# A nanobody interface on a bacterial glyoxalase-family protein

The target is a bacterial protein of the glyoxalase/bleomycin resistance/extradiol dioxygenase family, possibly a single domain of it. The site combines side chains from β-strands with two neighbouring loops.

Target sequence: MKPQSILETVLYANSIDEAVWFYHEVLGLDMPAGQSNLMTLFRIDANQVLLIFDPKISDQPGRGVPSHGARGPGHIGLGIQLSDYQAWLDRLSEHGIAIEKEIEWERSYLAKSIYFRDPSGNSVELITTDIWK

The binder is a 122-residue nanobody (VHH), numbered sequentially rather than by an antibody scheme.

Starting sequence: QVQLQESGGGLVQAGGSLRLSCAASGTTSGIDATGWYRQAPGKERELVAGIYSNGYTTYADSVKGRFTISRDNAKNTVYLQMNSLKPEDTAVYYCAVALDLLLHVRGRIDYWGQGTQVTVSS

Predicted complex (target, then binder):
Amino acid sequence: MKPQSILETVLYANSIDEAVWFYHEVLGLDMPAGQSNLMTLFRIDANQVLLIFDPKISDQPGRGVPSHGARGPGHIGLGIQLSDYQAWLDRLSEHGIAIEKEIEWERSYLAKSIYFRDPSGNSVELITTDIWK
Amino acid sequence: QVQLQESGGGLVQAGGSLRLSCAASGTTSGIDATGWYRQAPGKERELVAGIYSNGYTTYADSVKGRFTISRDNAKNTVYLQMNSLKPEDTAVYYCAVALDLLLHVRGRIDYWGQGTQVTVSS
Repeated sequence: MKPQSILETVLYANSIDEAVWFYHEVLGLDMPAGQSNLMTLFRIDANQVLLIFDPKISDQPGRGVPSHGARGPGHIGLGIQLSDYQAWLDRLSEHGIAIEKEIEWERSYLAKSIYFRDPSGNSVELITTDIWK
Repeated sequence: QVQLQESGGGLVQAGGSLRLSCAASGTTSGIDATGWYRQAPGKERELVAGIYSNGYTTYADSVKGRFTISRDNAKNTVYLQMNSLKPEDTAVYYCAVALDLLLHVRGRIDYWGQGTQVTVSS
């Protein structure tokens, strides 16, 4: 018996508004629930969401669920199609996002990553979707 | 504990306007979202409009452009301005509070008001 999948992934942000700009406007993720001072939610696919919390609020007692609020830079890898790789580089450049690193992986097929930072210093990776097969 | 008191319901002719008020009292500092729901006879309760702690607002498609939700933080009161009312808007309107937007999205409301009747005659 084991868990079937990751349903929720959490990153923490200094500003929910800046995270909305970055993940919704720059990265194009759907934002079906809107936002509050506590958090926002982005849909990744049918069953998976990215949750962004302000840890100064989420780590306080008295929420309807147990508190949490990590500090320091987190990391997330988001899958992209290899055919869109250059288009992602162009889009990041258009929004003034500095590329921290590009990696071509040692595989029998072409697999690549783009690393950059969100406004809160979290490490964000766009990675071609077949990397974990 | 949060207590909610709605007011402003009543009978109005089609094309008219009403303003609903939801006054919150008690431990209100943790409110993350406040919304208006409505339930017509024989129908399920549906979200009409919501306002979140950062001021973001959302509306049901059926009321966009006609209804406006707003908040007076000094009075701990949320308003629903309802313009261009239609007979289809006839329902009991409930104020609702969520202490956590994530829980609200998953379908949890922490506190409900008692409801106020809105009747729109043709």

Initially, the binder's CDR1 and CDR2 loops meet the target loop around Gln35 and Ser36, while CDR3 reaches the target's Glu8, Met39 and Arg63. Nothing here is measured: all structures and effects on binding are model predictions. Each variant carries one or more binder replacements and is compared with the baseline, the best design up to that point.

## CDR3 and the strand surface

Per the model, p.Val105Phe probably boosts affinity for the target. Valine at this CDR3 position touches only the target's Ala33, whereas phenylalanine also reaches Gly34, Met39 and Leu41. The binder's Leu102 additionally meets target Phe53. The larger ring plausibly covers a hydrophobic patch that valine is too short to span. This variant becomes the baseline.

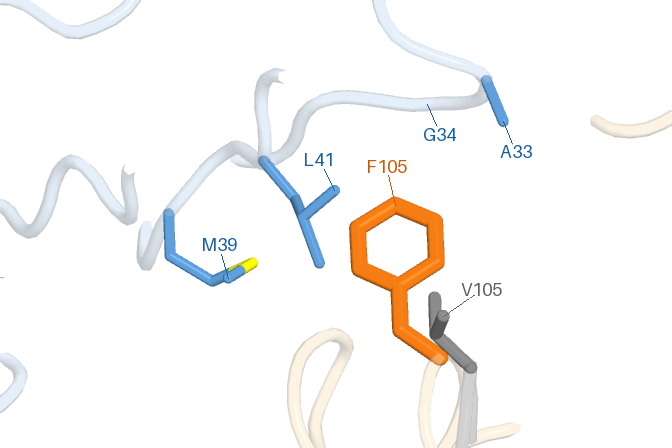
The p.Val105Phe replacement beside target Ala33, Gly34, Met39 and Leu41, with the old side chain gray, the new one orange and target residues blue. Here and below, any dashes link polar atoms that lie close in one sampled model; only those that persist from model to model count as bonds in the text.

The predicted binding outcome for p.Phe105Gln, relative to the baseline, is a large loss. Of the ring's target partners, glutamine retains only Leu41, and binder Leu102 parts from target Phe53. A flexible polar amide seems a poor substitute for an aromatic face on this nonpolar surface, and Phe105 stays.

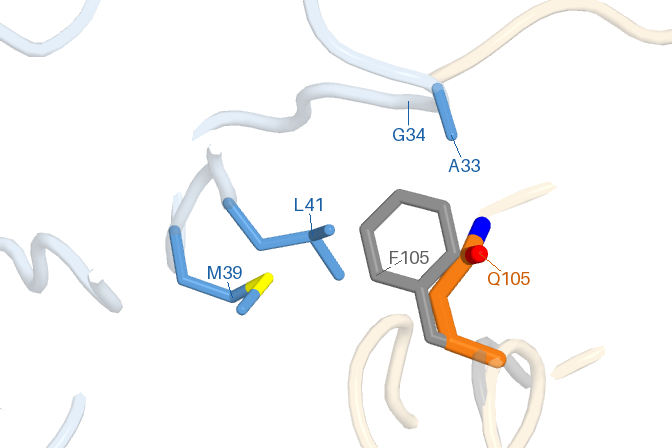
The p.Phe105Gln replacement with target Ala33, Gly34, Met39 and Leu41.

For the p.Leu102Tyr variant, modelled binding to the target probably improves. Tyrosine preserves leucine's contacts with the target's Met39, Leu51 and Phe53, extends to Val65 and Glu8, and hydrogen-bonds to the latter. A hydrophobic ring with a polar tip appears well matched to a nonpolar surface bordered by a carboxylate. The replacement is carried forward.

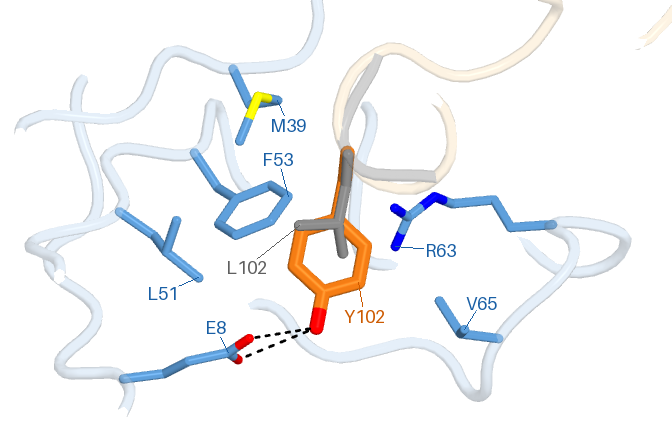
The p.Leu102Tyr replacement with target Glu8, Met39, Leu51, Phe53, Arg63 and Val65.

The p.Leu101Phe + p.Tyr102Phe variant is set against the baseline, and its predicted binding is far inferior. In the baseline, Leu101 lies against target Gln35, Ser36 and Met39, and Tyr102 bonds to Glu8. The variant cannot be placed reliably on the target, so its contacts are unknown. Added bulk at 101, the missing hydroxyl at 102, or both could be responsible, and neither replacement is kept.

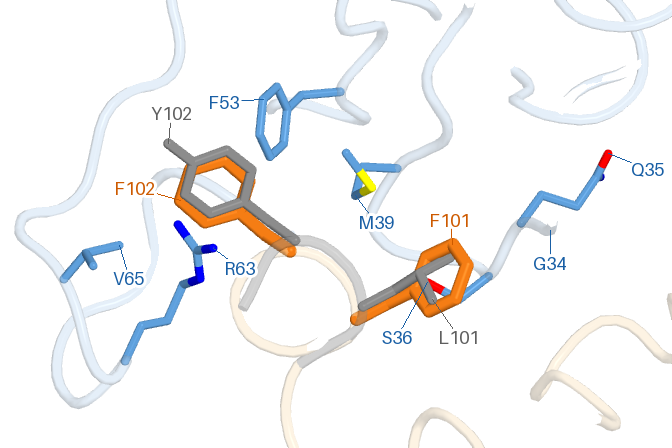
The p.Leu101Phe + p.Tyr102Phe replacements with target Gly34, Gln35, Ser36, Met39, Phe53, Arg63 and Val65.

## CDR2 against the Gln35 loop

For p.Tyr52Phe, the prediction is that binding stays essentially flat. The baseline's Tyr52 rests on target Gly34, Gln35 and Ser36 and hydrogen-bonds to the backbone of target Ala33. Phenylalanine gives up that bond but keeps the packing, which suggests that the ring matters more than its hydroxyl. With no advantage to the change, tyrosine remains.

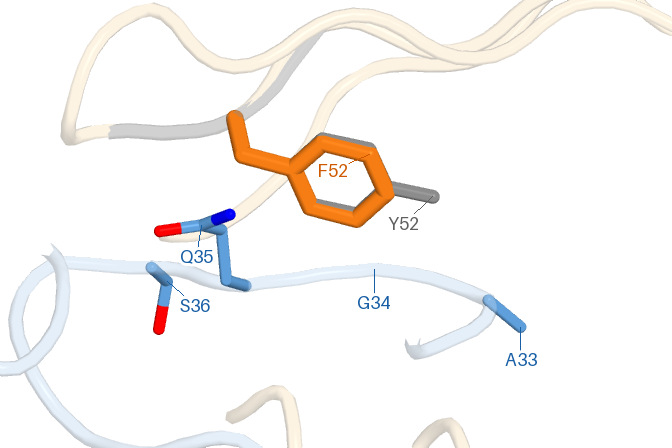
The p.Tyr52Phe replacement with target Ala33, Gly34, Gln35 and Ser36.

The computed result for p.Tyr52Trp is much weaker binding. Tryptophan still touches target Gly34 and Gln35 but loses Ser36 and the backbone bond. Nearby, binder Asn54 loses its hydrogen bond to target Gln35 and its contact with Asn37. Since phenylalanine manages without the backbone bond, the likelier cause is that the broader indole disturbs how CDR2 sits. The variant is discarded.

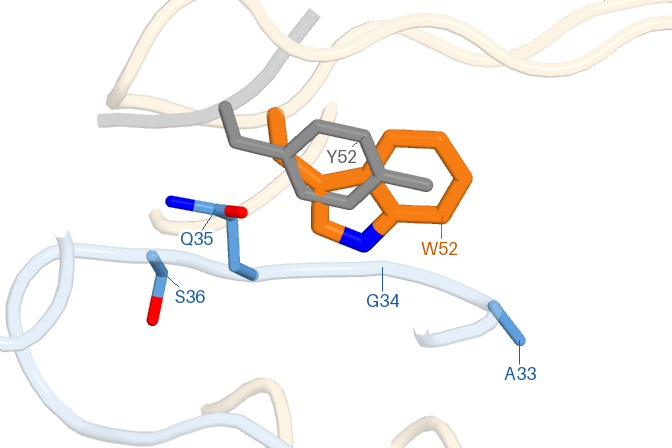
The p.Tyr52Trp replacement with target Ala33, Gly34, Gln35 and Ser36.

## CDR3 facing Arg63

Per the model, p.Asp100Trp probably lowers affinity sharply. Asp100 forms a salt bridge with target Arg63, which a bulky, neutral side chain cannot reproduce. No dependable bound arrangement emerges for the variant, so lost charge pairing and crowding are both possible explanations. Aspartate is retained.

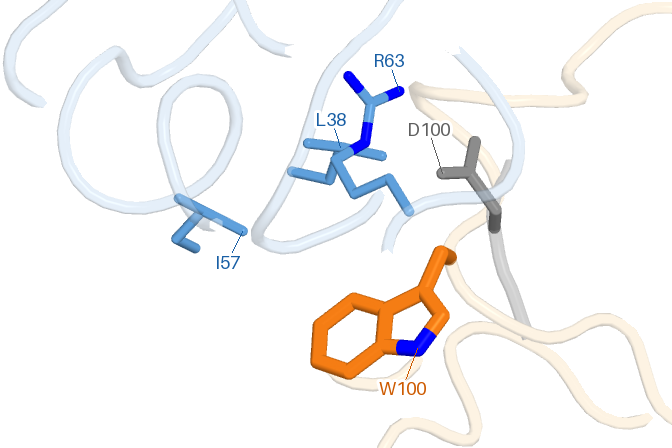
The p.Asp100Trp variant laid onto the baseline's pose, with target Leu38, Ile57 and Arg63.

## Positions in CDR1 and CDR2

The predicted binding outcome for p.Ala33Leu + p.Thr58Ser, with the baseline as the point of comparison, is a gain. The binder's position 33, in CDR1, makes no lasting target contact as either alanine or leucine. Position 58, in CDR2, only grazes the target's Ala33 as either threonine or serine. The contacts therefore do not explain the result, and neither replacement can be credited alone. Both enter the baseline.

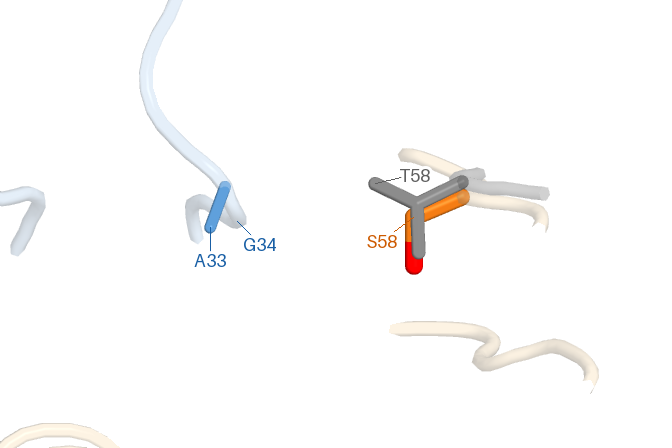
The p.Thr58Ser replacement with target Ala33 and Gly34.

For the p.Ser53Glu variant, modelled binding probably deteriorates. The binder's Ser53 hydrogen-bonds to the backbone of target Asn37. Glutamate keeps this bond and adds side-chain bonding and packing with Asn37, while binder Tyr56 gains a bond to the backbone of target Pro32. However, binder Tyr52 and Asn54 lose contact with target Ser36 and Asn37, respectively. The longer side chain may win its own contacts at its neighbours' expense, and it is not adopted.

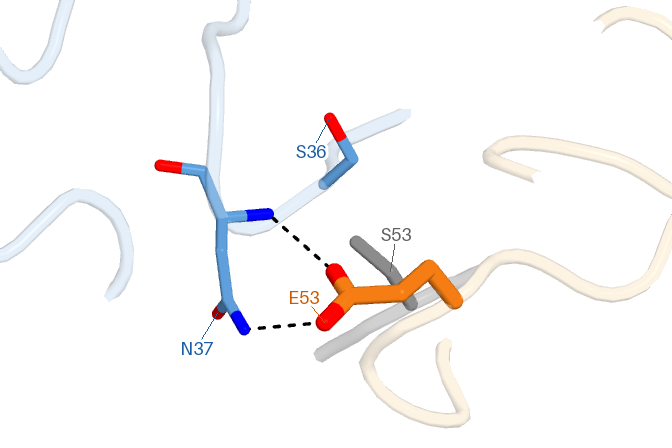
The p.Ser53Glu replacement with target Ser36 and Asn37.

Set against the baseline, the p.Ser53Lys variant is predicted to bind far less well. Lysine merely brushes target Asn37, without the backbone bond. The neighbouring contacts lost with glutamate disappear again, as does the bond from binder Asn54 to target Gln35. New contacts from binder Asp32 to target Ser36 and from binder Tyr56 to target Pro32 do not appear to compensate. Because both charges fare worse than serine, size is the likelier shared problem, and Ser53 stays.

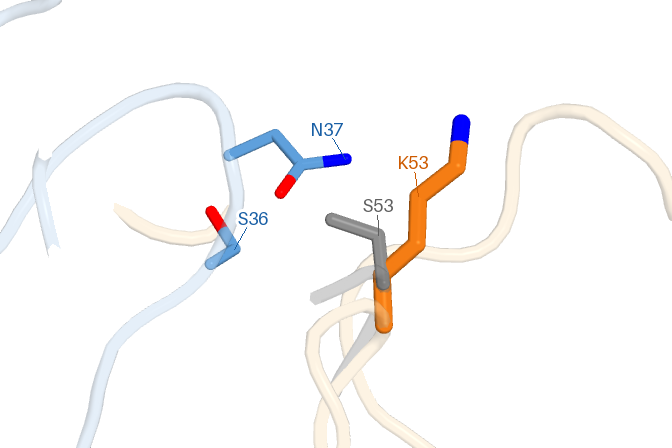
The p.Ser53Lys replacement with target Ser36 and Asn37.

## The flanks of the Gly34 segment

For p.Phe105Val, the model's call is that binding goes down. In the current baseline, Phe105 covers target Gly34, Met39 and Leu41, whereas the restored valine reaches only Leu41. Hydrophobicity alone thus seems insufficient without the reach of the ring, and phenylalanine is kept.

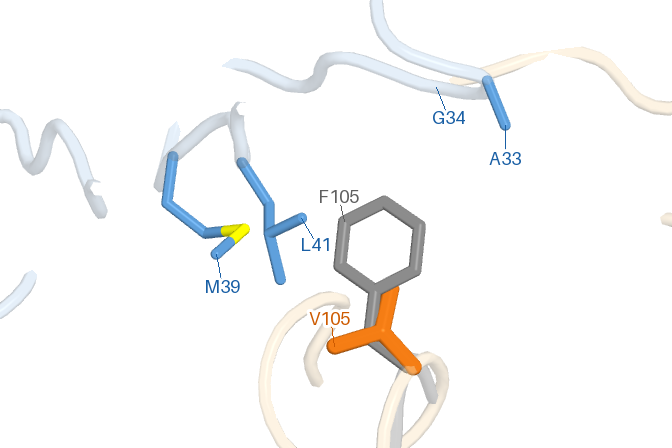
The p.Phe105Val replacement with target Ala33, Gly34, Met39 and Leu41.

The computation for p.Tyr56Val gives much weaker binding. Tyr56, in CDR2, lies across target Met31, Gly34 and Gln35, and valine keeps only Gln35. Glycine leaves the backbone exposed to a flat ring, a fit that a short, branched side chain probably cannot imitate. The baseline is unchanged.

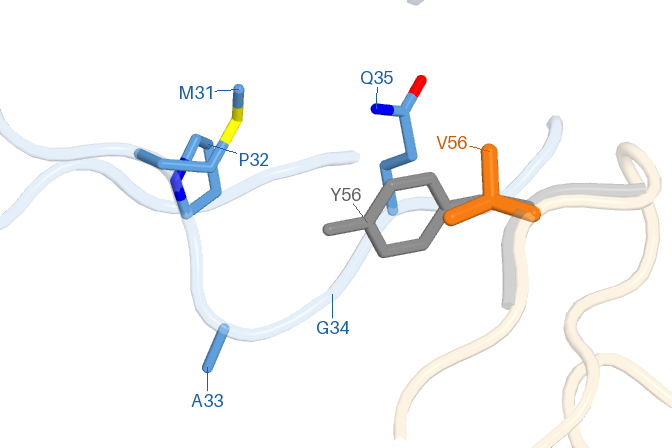
The p.Tyr56Val replacement with target Met31, Pro32, Ala33, Gly34 and Gln35.

Per the model, p.Ser58Trp + p.Leu101Tyr probably reduces affinity greatly. Trp58 settles against target Ala33, which serine only skims. Tyr101 keeps target Ser36 and Met39, trades Gln35 for Ala33 and Gly34, and bonds to the Gly34 backbone. Meanwhile, binder Phe105 loses target Gly34 and Met39. The new rings may compete with it for the same surface, although their separate effects are unresolved. Both are dropped.

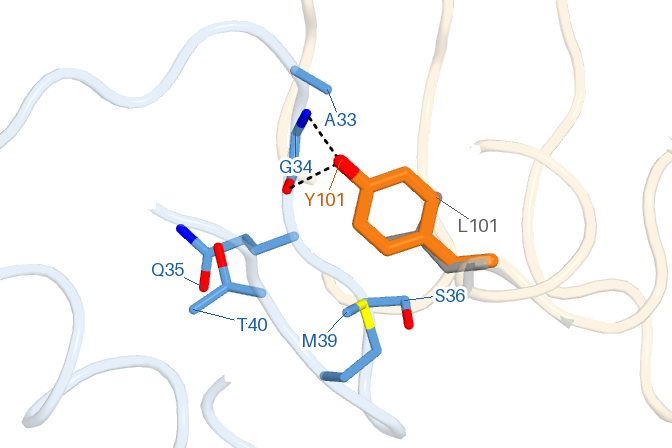
The p.Leu101Tyr replacement with target Ala33, Gly34, Gln35, Ser36, Met39 and Thr40.

## Polar contacts of CDR3 and CDR2

The predicted outcome for p.Asp100Trp + p.Leu101Arg is a large loss of binding relative to the baseline. The pair removes the salt bridge to target Arg63 and puts a positive charge where leucine meets target Gln35, Ser36 and Met39. The model finds no trustworthy placement for this variant. Since p.Asp100Trp has that effect alone, little can be learned about Arg101, and neither is carried forward.

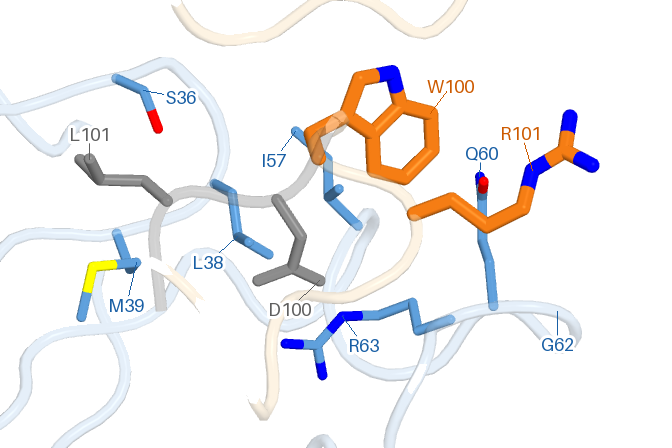
The p.Asp100Trp + p.Leu101Arg variant laid onto the baseline's pose, with target Ser36, Leu38, Met39, Ile57, Gln60, Gly62 and Arg63.

For the p.Ser53Tyr variant, binding is expected to deteriorate severely. Tyrosine leans on target Ser36 and Asn37 but forfeits serine's backbone bond. Binder Asp32 gains packing against target Ser36, while binder Tyr52 loses it, as it does with glutamate and lysine. This again suggests that there is little room at position 53, and serine remains.

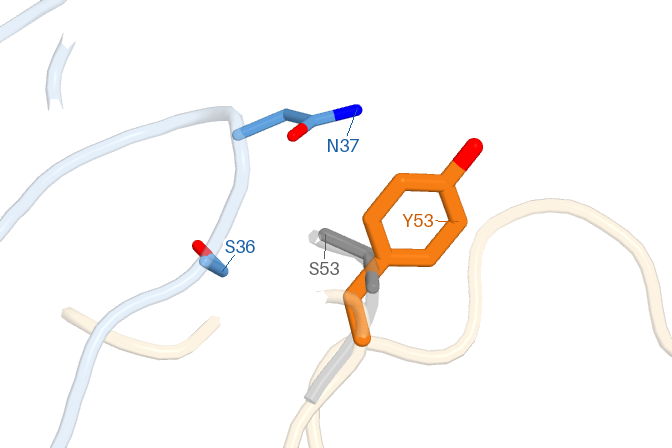
The p.Ser53Tyr replacement with target Ser36 and Asn37.

The p.Arg106Phe variant is set against the baseline, and its predicted binding is about the same. The CDR3 salt bridge to target Glu8 gives way to a glancing contact, while binder Ser53 gains packing against target Asn37. The bridge may contribute little overall, perhaps because binder Tyr102 also engages Glu8 in the baseline. Arg106 is retained.

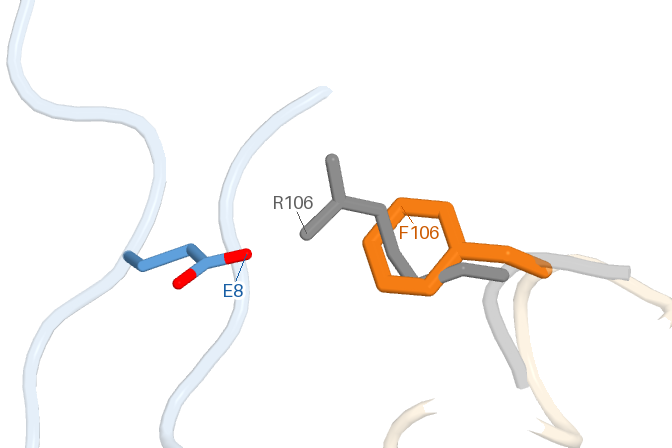
The p.Arg106Phe replacement with target Glu8.

## The interface as a whole

The best design is p.Ala33Leu + p.Thr58Ser + p.Leu102Tyr + p.Val105Phe. It is predicted to bind far better than the starting nanobody, with a confidently modelled interface.

Final sequence: QVQLQESGGGLVQAGGSLRLSCAASGTTSGIDLTGWYRQAPGKERELVAGIYSNGYTSYADSVKGRFTISRDNAKNTVYLQMNSLKPEDTAVYYCAVALDLYLHFRGRIDYWGQGTQVTVSS

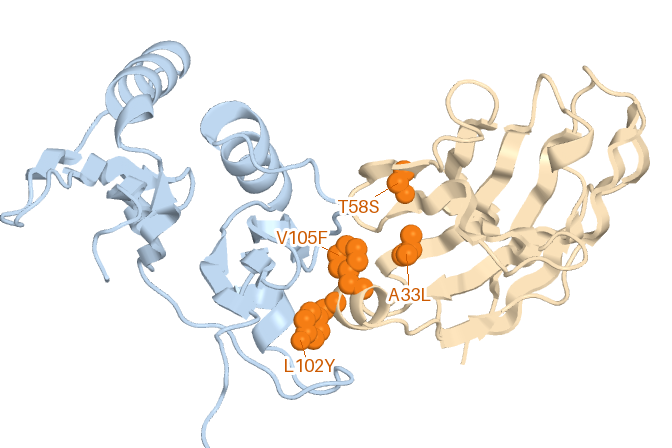
The final complex, with the target pale blue, the binder pale orange and side chains that differ from the start shown as orange spheres.

In CDR3, the predictions favor phenylalanine at 105 over the target's Gly34, Met39 and Leu41, and tyrosine at 102, which joins hydrophobic packing to a hydrogen bond with target Glu8. They support keeping Asp100 opposite target Arg63, whereas the salt bridge from Arg106 appears dispensable. Leucine is the safest choice at 101, although its alternatives are examined only alongside other replacements.

In CDR2, the predictions favor tyrosine or phenylalanine at 52, a small serine at 53 bonded to the target's Asn37 backbone, and tyrosine at 56. The binder's Leu33 and Ser58 are favored as a pair, for reasons the contacts leave open. The modelled results argue against valine at 56 or 105, glutamine at 105, tryptophan at 52 or 100, and larger side chains at 53, where added contacts appear to cost those of the neighbouring residues.